# Fitting a minibinder to the helices of a MarR regulator

How does a small protein grip a helical surface where leucines and aromatic rings lie among amides and charges of both signs? It has to cover the greasy parts without stranding the polar groups away from water. That was the problem posed by this site on a MarR-family DNA-binding transcriptional regulator from Eubacteriales.

The target: MPDMPVGILLAQIKQLQGRIIEKKLKAYSSQDLNGSQINILYQLWLEDNITISQLSTRTNLANTTLTTMLDRLEKQGQIIRHRNENNRREIRIQLTDSAKNLRKDSNLVLQEMHEINFNGFTNEEEDLVYSLLLRMKQNLENEDGIYGHKK

The starting 94-residue binder: SLEAPLESASAARPVWNAVVELFATDEKGDSEPILQELIKKSAERAGVEEEAAKKLVRDLMLGNPPQVLTPEQLKFFRELAKELQKVLAERAAQ

Here is the predicted structure of the unmutated complex.
């Protein structure tokens, strides 16, 4: 039926979504944030003032990738990092007021993306897409666990 | 089998959409305390412990929900979706 491997199709969908999200957020808020940075901010909007370890786990980002993105967000004035005086190795991430003010615009963009992605879909089709993508994600997580996480 | 995952998606997806809309329509900056109160109320009604309910919503919003929800979790999401829709309808009327 389709000649394109599903992995290539998923990569193209993700790239298109990311470009549209970035353009919409720029238009609404005048901020140049990519999809990965928005993912980090979204976790902090759900629970602020968490450790880098908590954020890495909750975003499923490798520690090195997360650190690079946090550096950029801090330079842009969206987060601050502070060290716990009682545990000098613990670094916590906190939103600035600028990042808190982006929450409304970010959610407007997410609402519009949902409408774009599922234009012409029935509710049953949306549920099916969601369920099948979660199943695929689980299969990939299980496979990833074989290569280094079972020791 | 797709029956349990589809039932779980039909309960969870409306919550995701409603939470996004709650914060998209946040003119007064009060959406966070509203969400927390609705989570607490819906958790009590469904018999889900409050901190577990908060985690369920946090995980959902990040795209990490359980693939299959327990009966209590299904009830929780359905109650929460109903409560969120009431708040959204009230905002639209005002």
């Amino acid at each position: 039926m389709p000649d394109m491997p599903v992995g290539i199709l998923l990569a193209q969908i993700k790239q298109l979504q990311g470009r549209i999200i970035e353009k919409k957020l720029k238009a609404y808020s005048s901020q140049d944030l990519n999809g990965s940075q928005i993912n980090i901010l979204y976790q902090l909007w759900l629970e602020d003032n968490i450790t880098i370890s908590q954020l890495s786990t909750r975003t499923n980002l490798a520690n090195t990738t997360l650190t690079t993105m946090l550096d950029r967000l801090e330079k842009q004035g969206q987060i601050i990092r502070h060290r716990n005086e009682n545990n000098r190795r613990e670094i916590r991430i906190q939103l600035t007021d600028s990042a808190k003010n982006l929450r409304k615009d970010s959610n407007l963009v997410l609402q519009e993306m949902h409408e774009i992605n599922f234009n012409g879909f029935t509710n049953e089709e949306e549920d099916l897409v969601y369920s099948l993508l979660l199943r695929m994600k689980q299969n990939l997580e299980n496979e990833d666990g074989i290569y280094g996480h079972k020791k | 089998s797709l029956e349990a995952p589809l039932e779980s998606a039909s309960a969870a997806r409306p919550v995701w959409n409603a939470v996004v809309e709650l914060f998209a329509t946040d003119e007064k900056g009060d959406s966070e305390p509203i969400l927390q109160e609705l989570i607490k109320k819906s958790a009590e009604r469904a018999g889900v412990e409050e901190e577990a309910a908060k985690k369920l919503v946090r995980d959902l919003m990040l795209g990490n929900p359980p693939q299959v929800l327990t009966p209590e979790q299904l009830k929780f999401f359905r109650e929460l979706a109903k409560e969120l829709q009431k708040v959204l309808a009230e905002r639209a009327a005002q």

Every structure and binding outcome here was computed, and none was measured. Each mutant was compared with its parent, the best design up to that point. Mutations always refer to the binder.

## The first helix and the distant loop

We began with R13T/E21Q/P65K, and the predicted affinity was far lower. On the binder's first helix, R13 had formed salt bridges with target E126 and D127, while E21 only grazed target Q111. The loop residue P65 had rested on target Y130 and L134. The mutant could not be placed reliably, so blaming the removal of the arginine or proline is an inference.

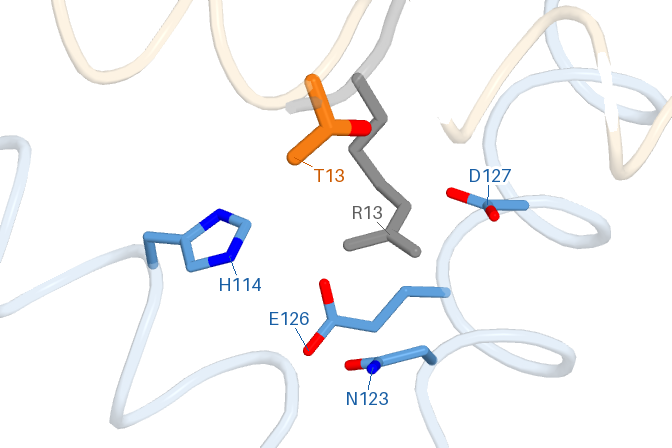
R13T beside target H114, N123, E126 and D127, with the old side chain gray, the new one orange and target residues blue. Only one of the repeated predictions is pictured each time, with dashes for its possible hydrogen bonds; the text follows the consensus of the predictions, so the two can differ.

Honestly, P5E/V20I/N64Q looked like a large improvement in the prediction, and it became the parent. E5 kept the backbone hydrogen bond to target S131 and added a salt bridge to target R135. I20 lay against target N107 and L110, while Q64 gave up the loop's hydrogen bond to target K137. The new charge pair and the larger hydrophobe were both plausible contributors.

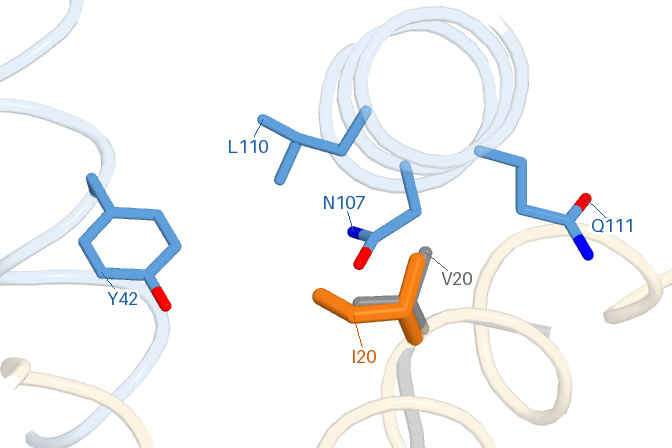
V20I among target Y42, N107, L110 and Q111.

Modelled binding after A9M/I20S/F23W was sharply reduced. M9 kept alanine's neighbours, target D127 and Y130, and W23 extended beyond target R103 and N107 to W45 and L46. But the small, polar S20 no longer covered target L110, and binder E5 and R13 lost hydrogen bonds. The wider ring apparently could not compensate.

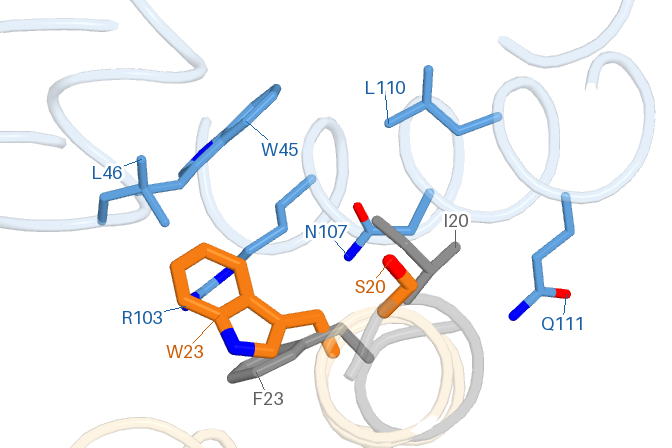
F23W and I20S with target W45, L46, R103, N107, L110 and Q111.

The N17G/F23I/L60V mutant was predicted to associate much less readily than its parent. I23 reached target W45 and L46 but left N107, and positions 17 and 60 lost faint contacts with target H114 and Y130. Binder I20 also slipped off target L110. Removing the ring, or loosening the helix with glycine, may have disturbed the fit.

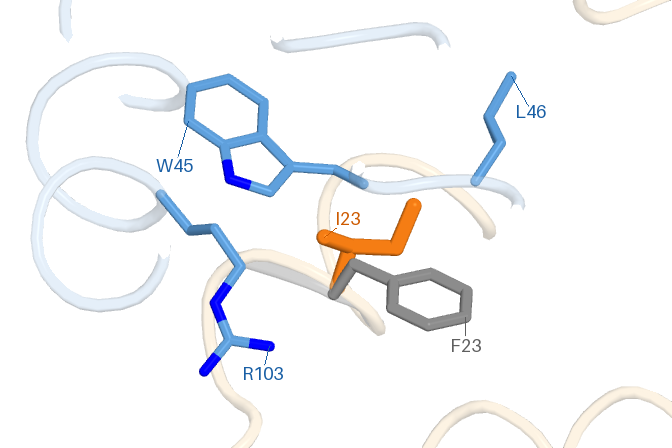
F23I near target W45, L46 and R103, with the parent laid onto the new pose.

P14R/P33E/A92E was expected to lose a great deal of affinity. None of these positions, on three different helices, held a steady target contact before or after. Binder E5 and R13 lost hydrogen bonds, perhaps through a shift in the fold, but direct contacts did not explain the result.

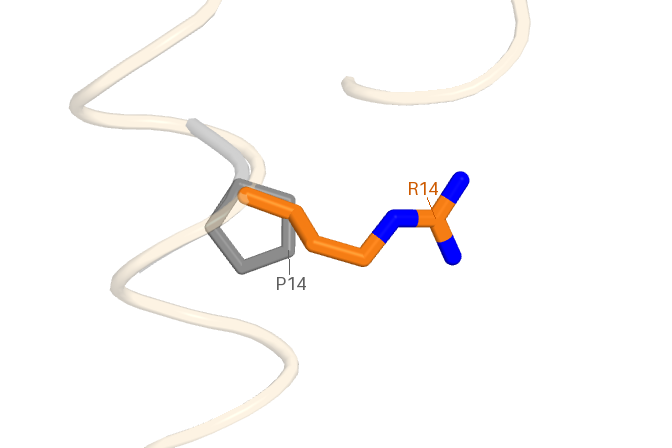
P14R, with no target residue close enough to draw.

## The second and third helices and their neighbours

Given N17L/S31A/L62M, the model expected improved binding, and these mutations were carried forward. L17 settled against target H114, which asparagine had only brushed, and binder W16 joined it there. A31 came just within reach of target R103. On the third helix, M62 exchanged target L46 for N39 and Q43. A leucine can cover a histidine ring and a flexible methionine can lie along amides, so either may have helped.

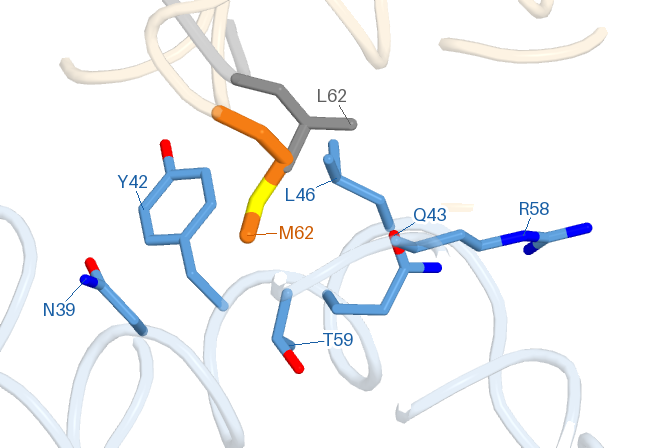
L62M with target N39, Y42, Q43, L46, R58 and T59.

After G29K/D30P/E32Q, the computed affinity was far lower. All three original residues had skimmed target R103. Now K29 and P30 made no lasting contact, Q32 hydrogen-bonded to the backbone of target L46, and binder E27 lost its salt bridge to target K104. Removing two acids and adding a lysine probably suited this basic patch poorly.

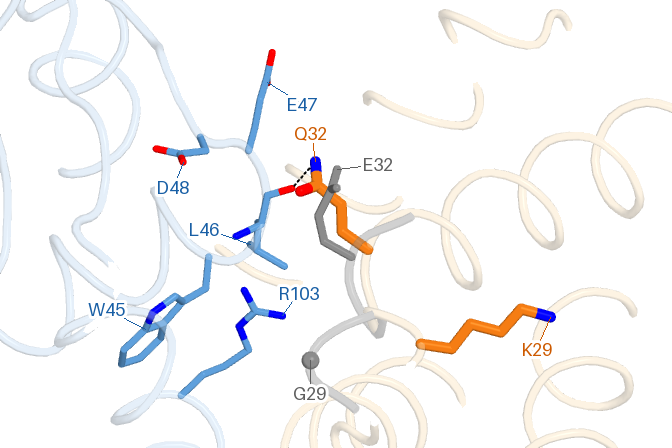
E32Q and G29K near target W45, L46, E47, D48 and R103.

## The face of the first helix and its flanks

W16Y/I20T/A31G looked like a wash in the prediction, so the parent stayed. Y16 left target H114 and merely grazed L110, while G31 remained at the fringe of target R103. T20 kept isoleucine's partners, target N107, L110 and Q111, possibly because threonine shares its branching next to the backbone.

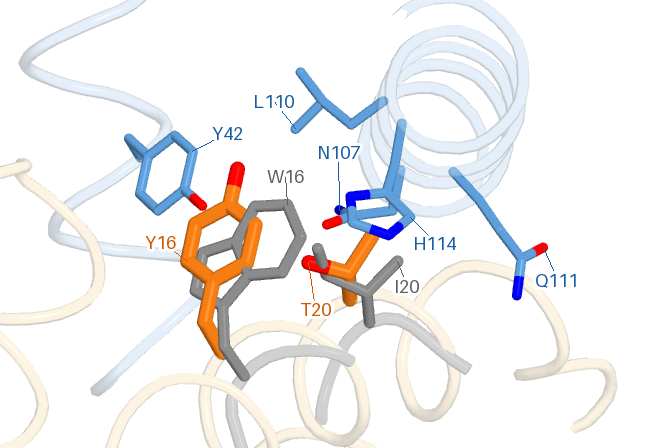
I20T and W16Y with target Y42, N107, L110, Q111 and H114.

Predicted binding after E5D/I20R/E21N was greatly reduced, and no trustworthy complex emerged. The shorter aspartate may have struggled to reach target R135, and arginine brought a long, charged chain to where I20 had covered target L110. Binder E21 had only a glancing contact with target Q111 to lose.

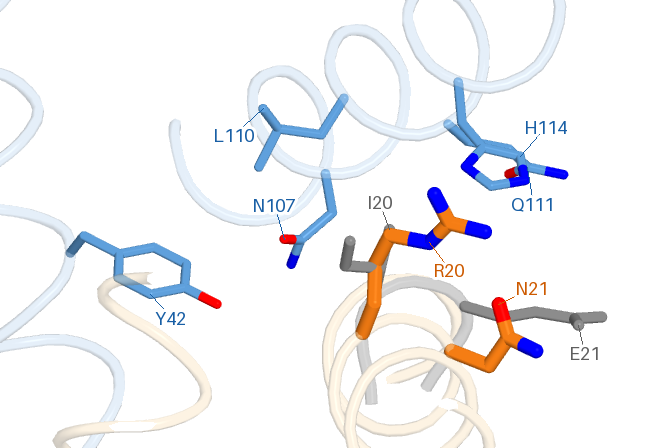
I20R and E21N with target Y42, N107, L110, Q111 and H114.

The E21Q/A31K/Q67E mutant associated less readily than the parent in the model. Q21 still brushed target Q111, K31 lost touch with target R103, and E67 kept target L134 while adding Q138. A lysine near that arginine might have been unfavourable, but binder E32 gained a salt bridge to it, so the contacts gave no clean explanation.

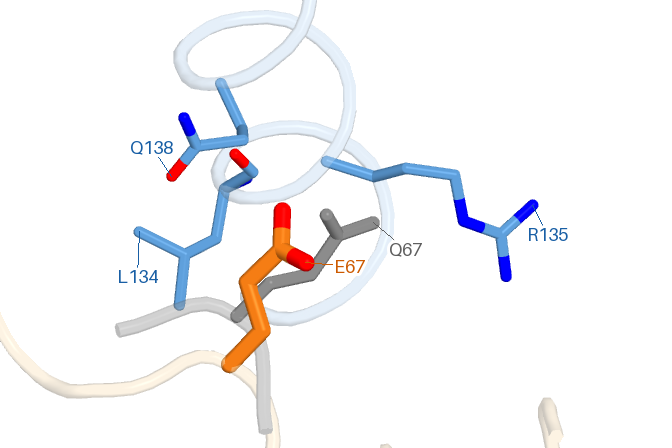
Q67E beside target L134, R135 and Q138.

E7R/I20L/Q67A was predicted to lose affinity. Position 7 stayed off the target, and L20 met the same residues as isoleucine. The short A67, however, no longer reached target L134. That lost packing, or leucine's different shape, could have been responsible.

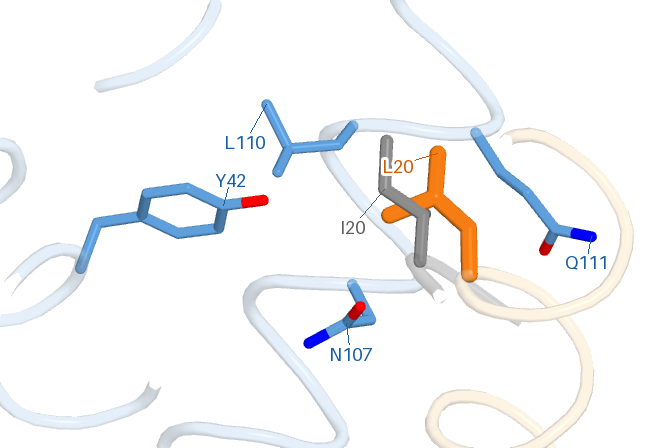
I20L among target Y42, N107, L110 and Q111.

Given L2W/A9K/F23T, the model expected severely diminished binding and found no dependable arrangement. Binder L2 had been peripheral, but A9 had sat against target D127 and Y130, where lysine may not have fitted. Binder F23 had spanned target Y42, W45, L46, R103 and N107, a surface that threonine was probably too small to cover.

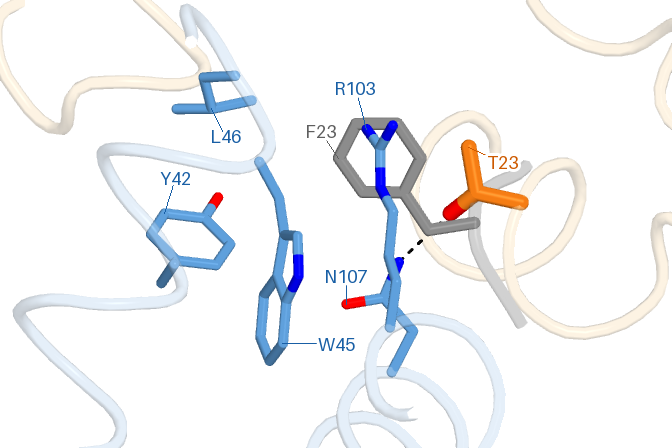
F23T with target Y42, W45, L46, R103 and N107.

After R13P/V19I/G63A, the predicted affinity was much lower, and the binder's placement was uncertain. V19 and G63 had only brushed target Y42 and K137, respectively. Proline was the natural suspect, since it removed arginine's salt bridge to target D127 and tends to distort a helix.

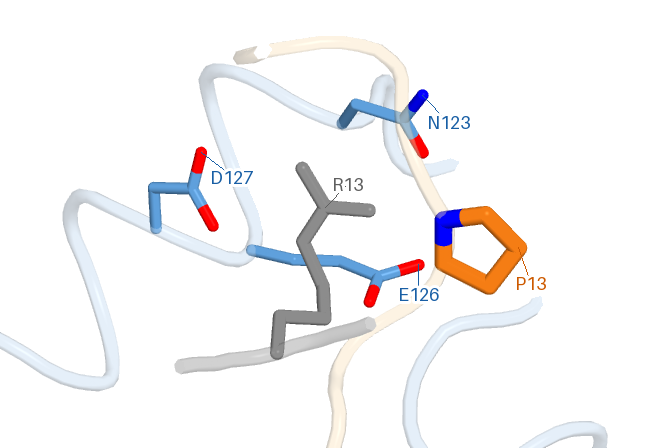
R13P near target N123, E126 and D127, with the mutant laid onto the parent's pose.

## Around the rim of the site

Frankly, E5Q/A24L/G63Q looked like a big step backward in the prediction. Q5 replaced the salt bridge to target R135 with a neutral hydrogen bond. L24 kept target L108 but lost N107, and Q63 only skirted target Y130, L134 and K137. Either the missing charge or the added bulk could have mattered.

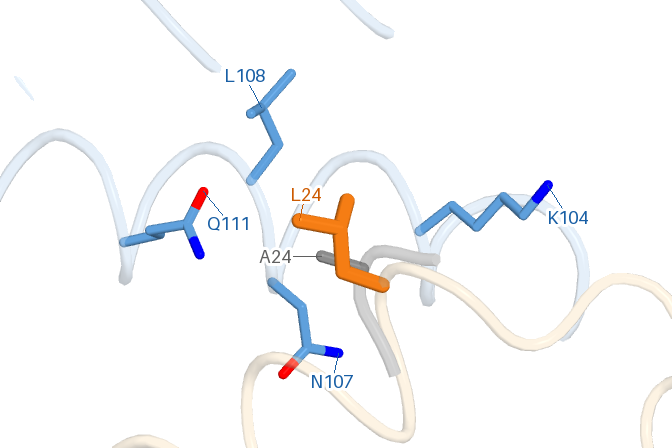
A24L beside target K104, N107, L108 and Q111.

Computed binding after I20T/G29W/L35V was reduced. W29 leaned on target K100 and R103, while V35 lost a faint contact with target L46. This time T20 held only target N107, giving up L110 and Q111. Threonine had been tolerated earlier, so its fit apparently depended on the accompanying mutations.

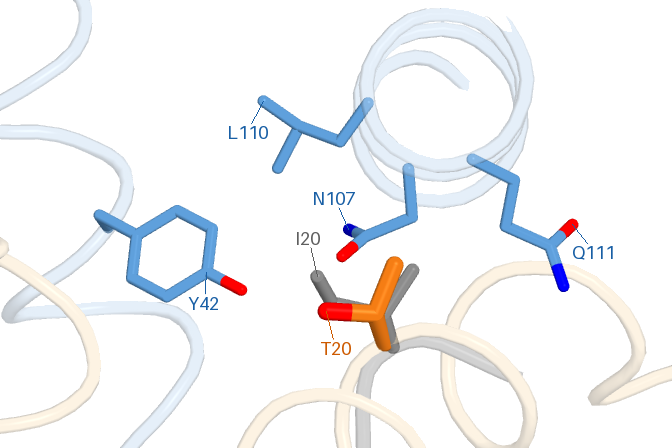
I20T among target Y42, N107, L110 and Q111.

The L2S/A12I/E32R mutant was predicted to associate far less readily. S2 stayed peripheral, I12 pressed on target Y130 as binder A9 left it, and R32 hydrogen-bonded to the backbone of target L44 and W45. Binder E5 lost its bond to target S131. Isoleucine may have nudged the first helix aside, or the charge reversal near target R103 may have been costly.

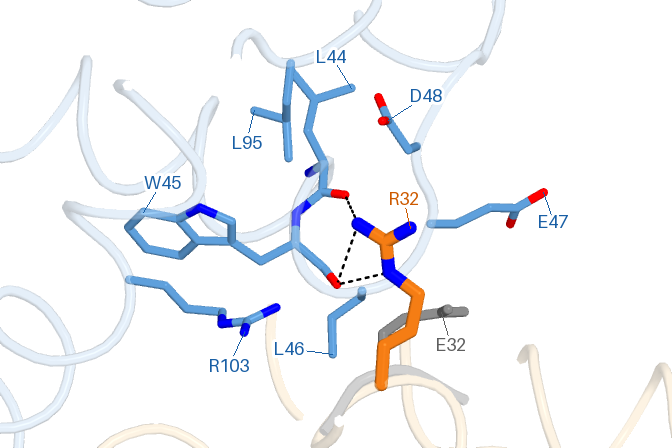
E32R with target L44, W45, L46, E47, D48, L95 and R103.

## The whole interface

The best design combined P5E/V20I/N64Q with N17L/S31A/L62M. It was predicted to bind far better than the start, with a confidently modelled interface.

Its sequence: SLEAELESASAARPVWLAVIELFATDEKGDAEPILQELIKKSAERAGVEEEAAKKLVRDLMMGQPPQVLTPEQLKFFRELAKELQKVLAERAAQ

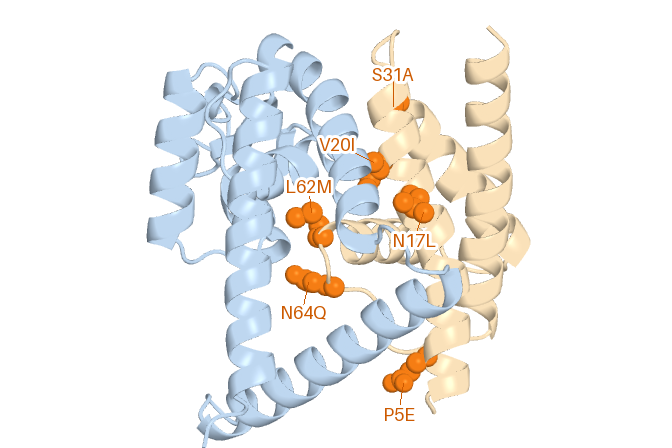
The final complex, with the target pale blue, the binder pale orange and side chains that differ from the start as orange spheres.

So what did this target want? Because mutations always came in groups, preferences at single positions remain inferences. The predictions favoured a first helix with a nonpolar middle: isoleucine at 20 against target L110, phenylalanine at 23 among target Y42, W45 and L46, leucine at 17 on target H114, and small alanines at 9 and 24. Complementary charges flanked it, with binder E5 meeting target R135, R13 meeting target D127, and the loop acids D26 and E27 meeting target R103 and K104. Binder M61 and M62 covered the target helix from N39 to L46, while binder P65 and Q67 rested on target L134.

The predictions went against mutants that replaced binder R13 or F23, put serine or arginine at 20, enlarged those alanines, or made positions 29 to 32 more positive. Even positions away from the interface could not be assumed free to change.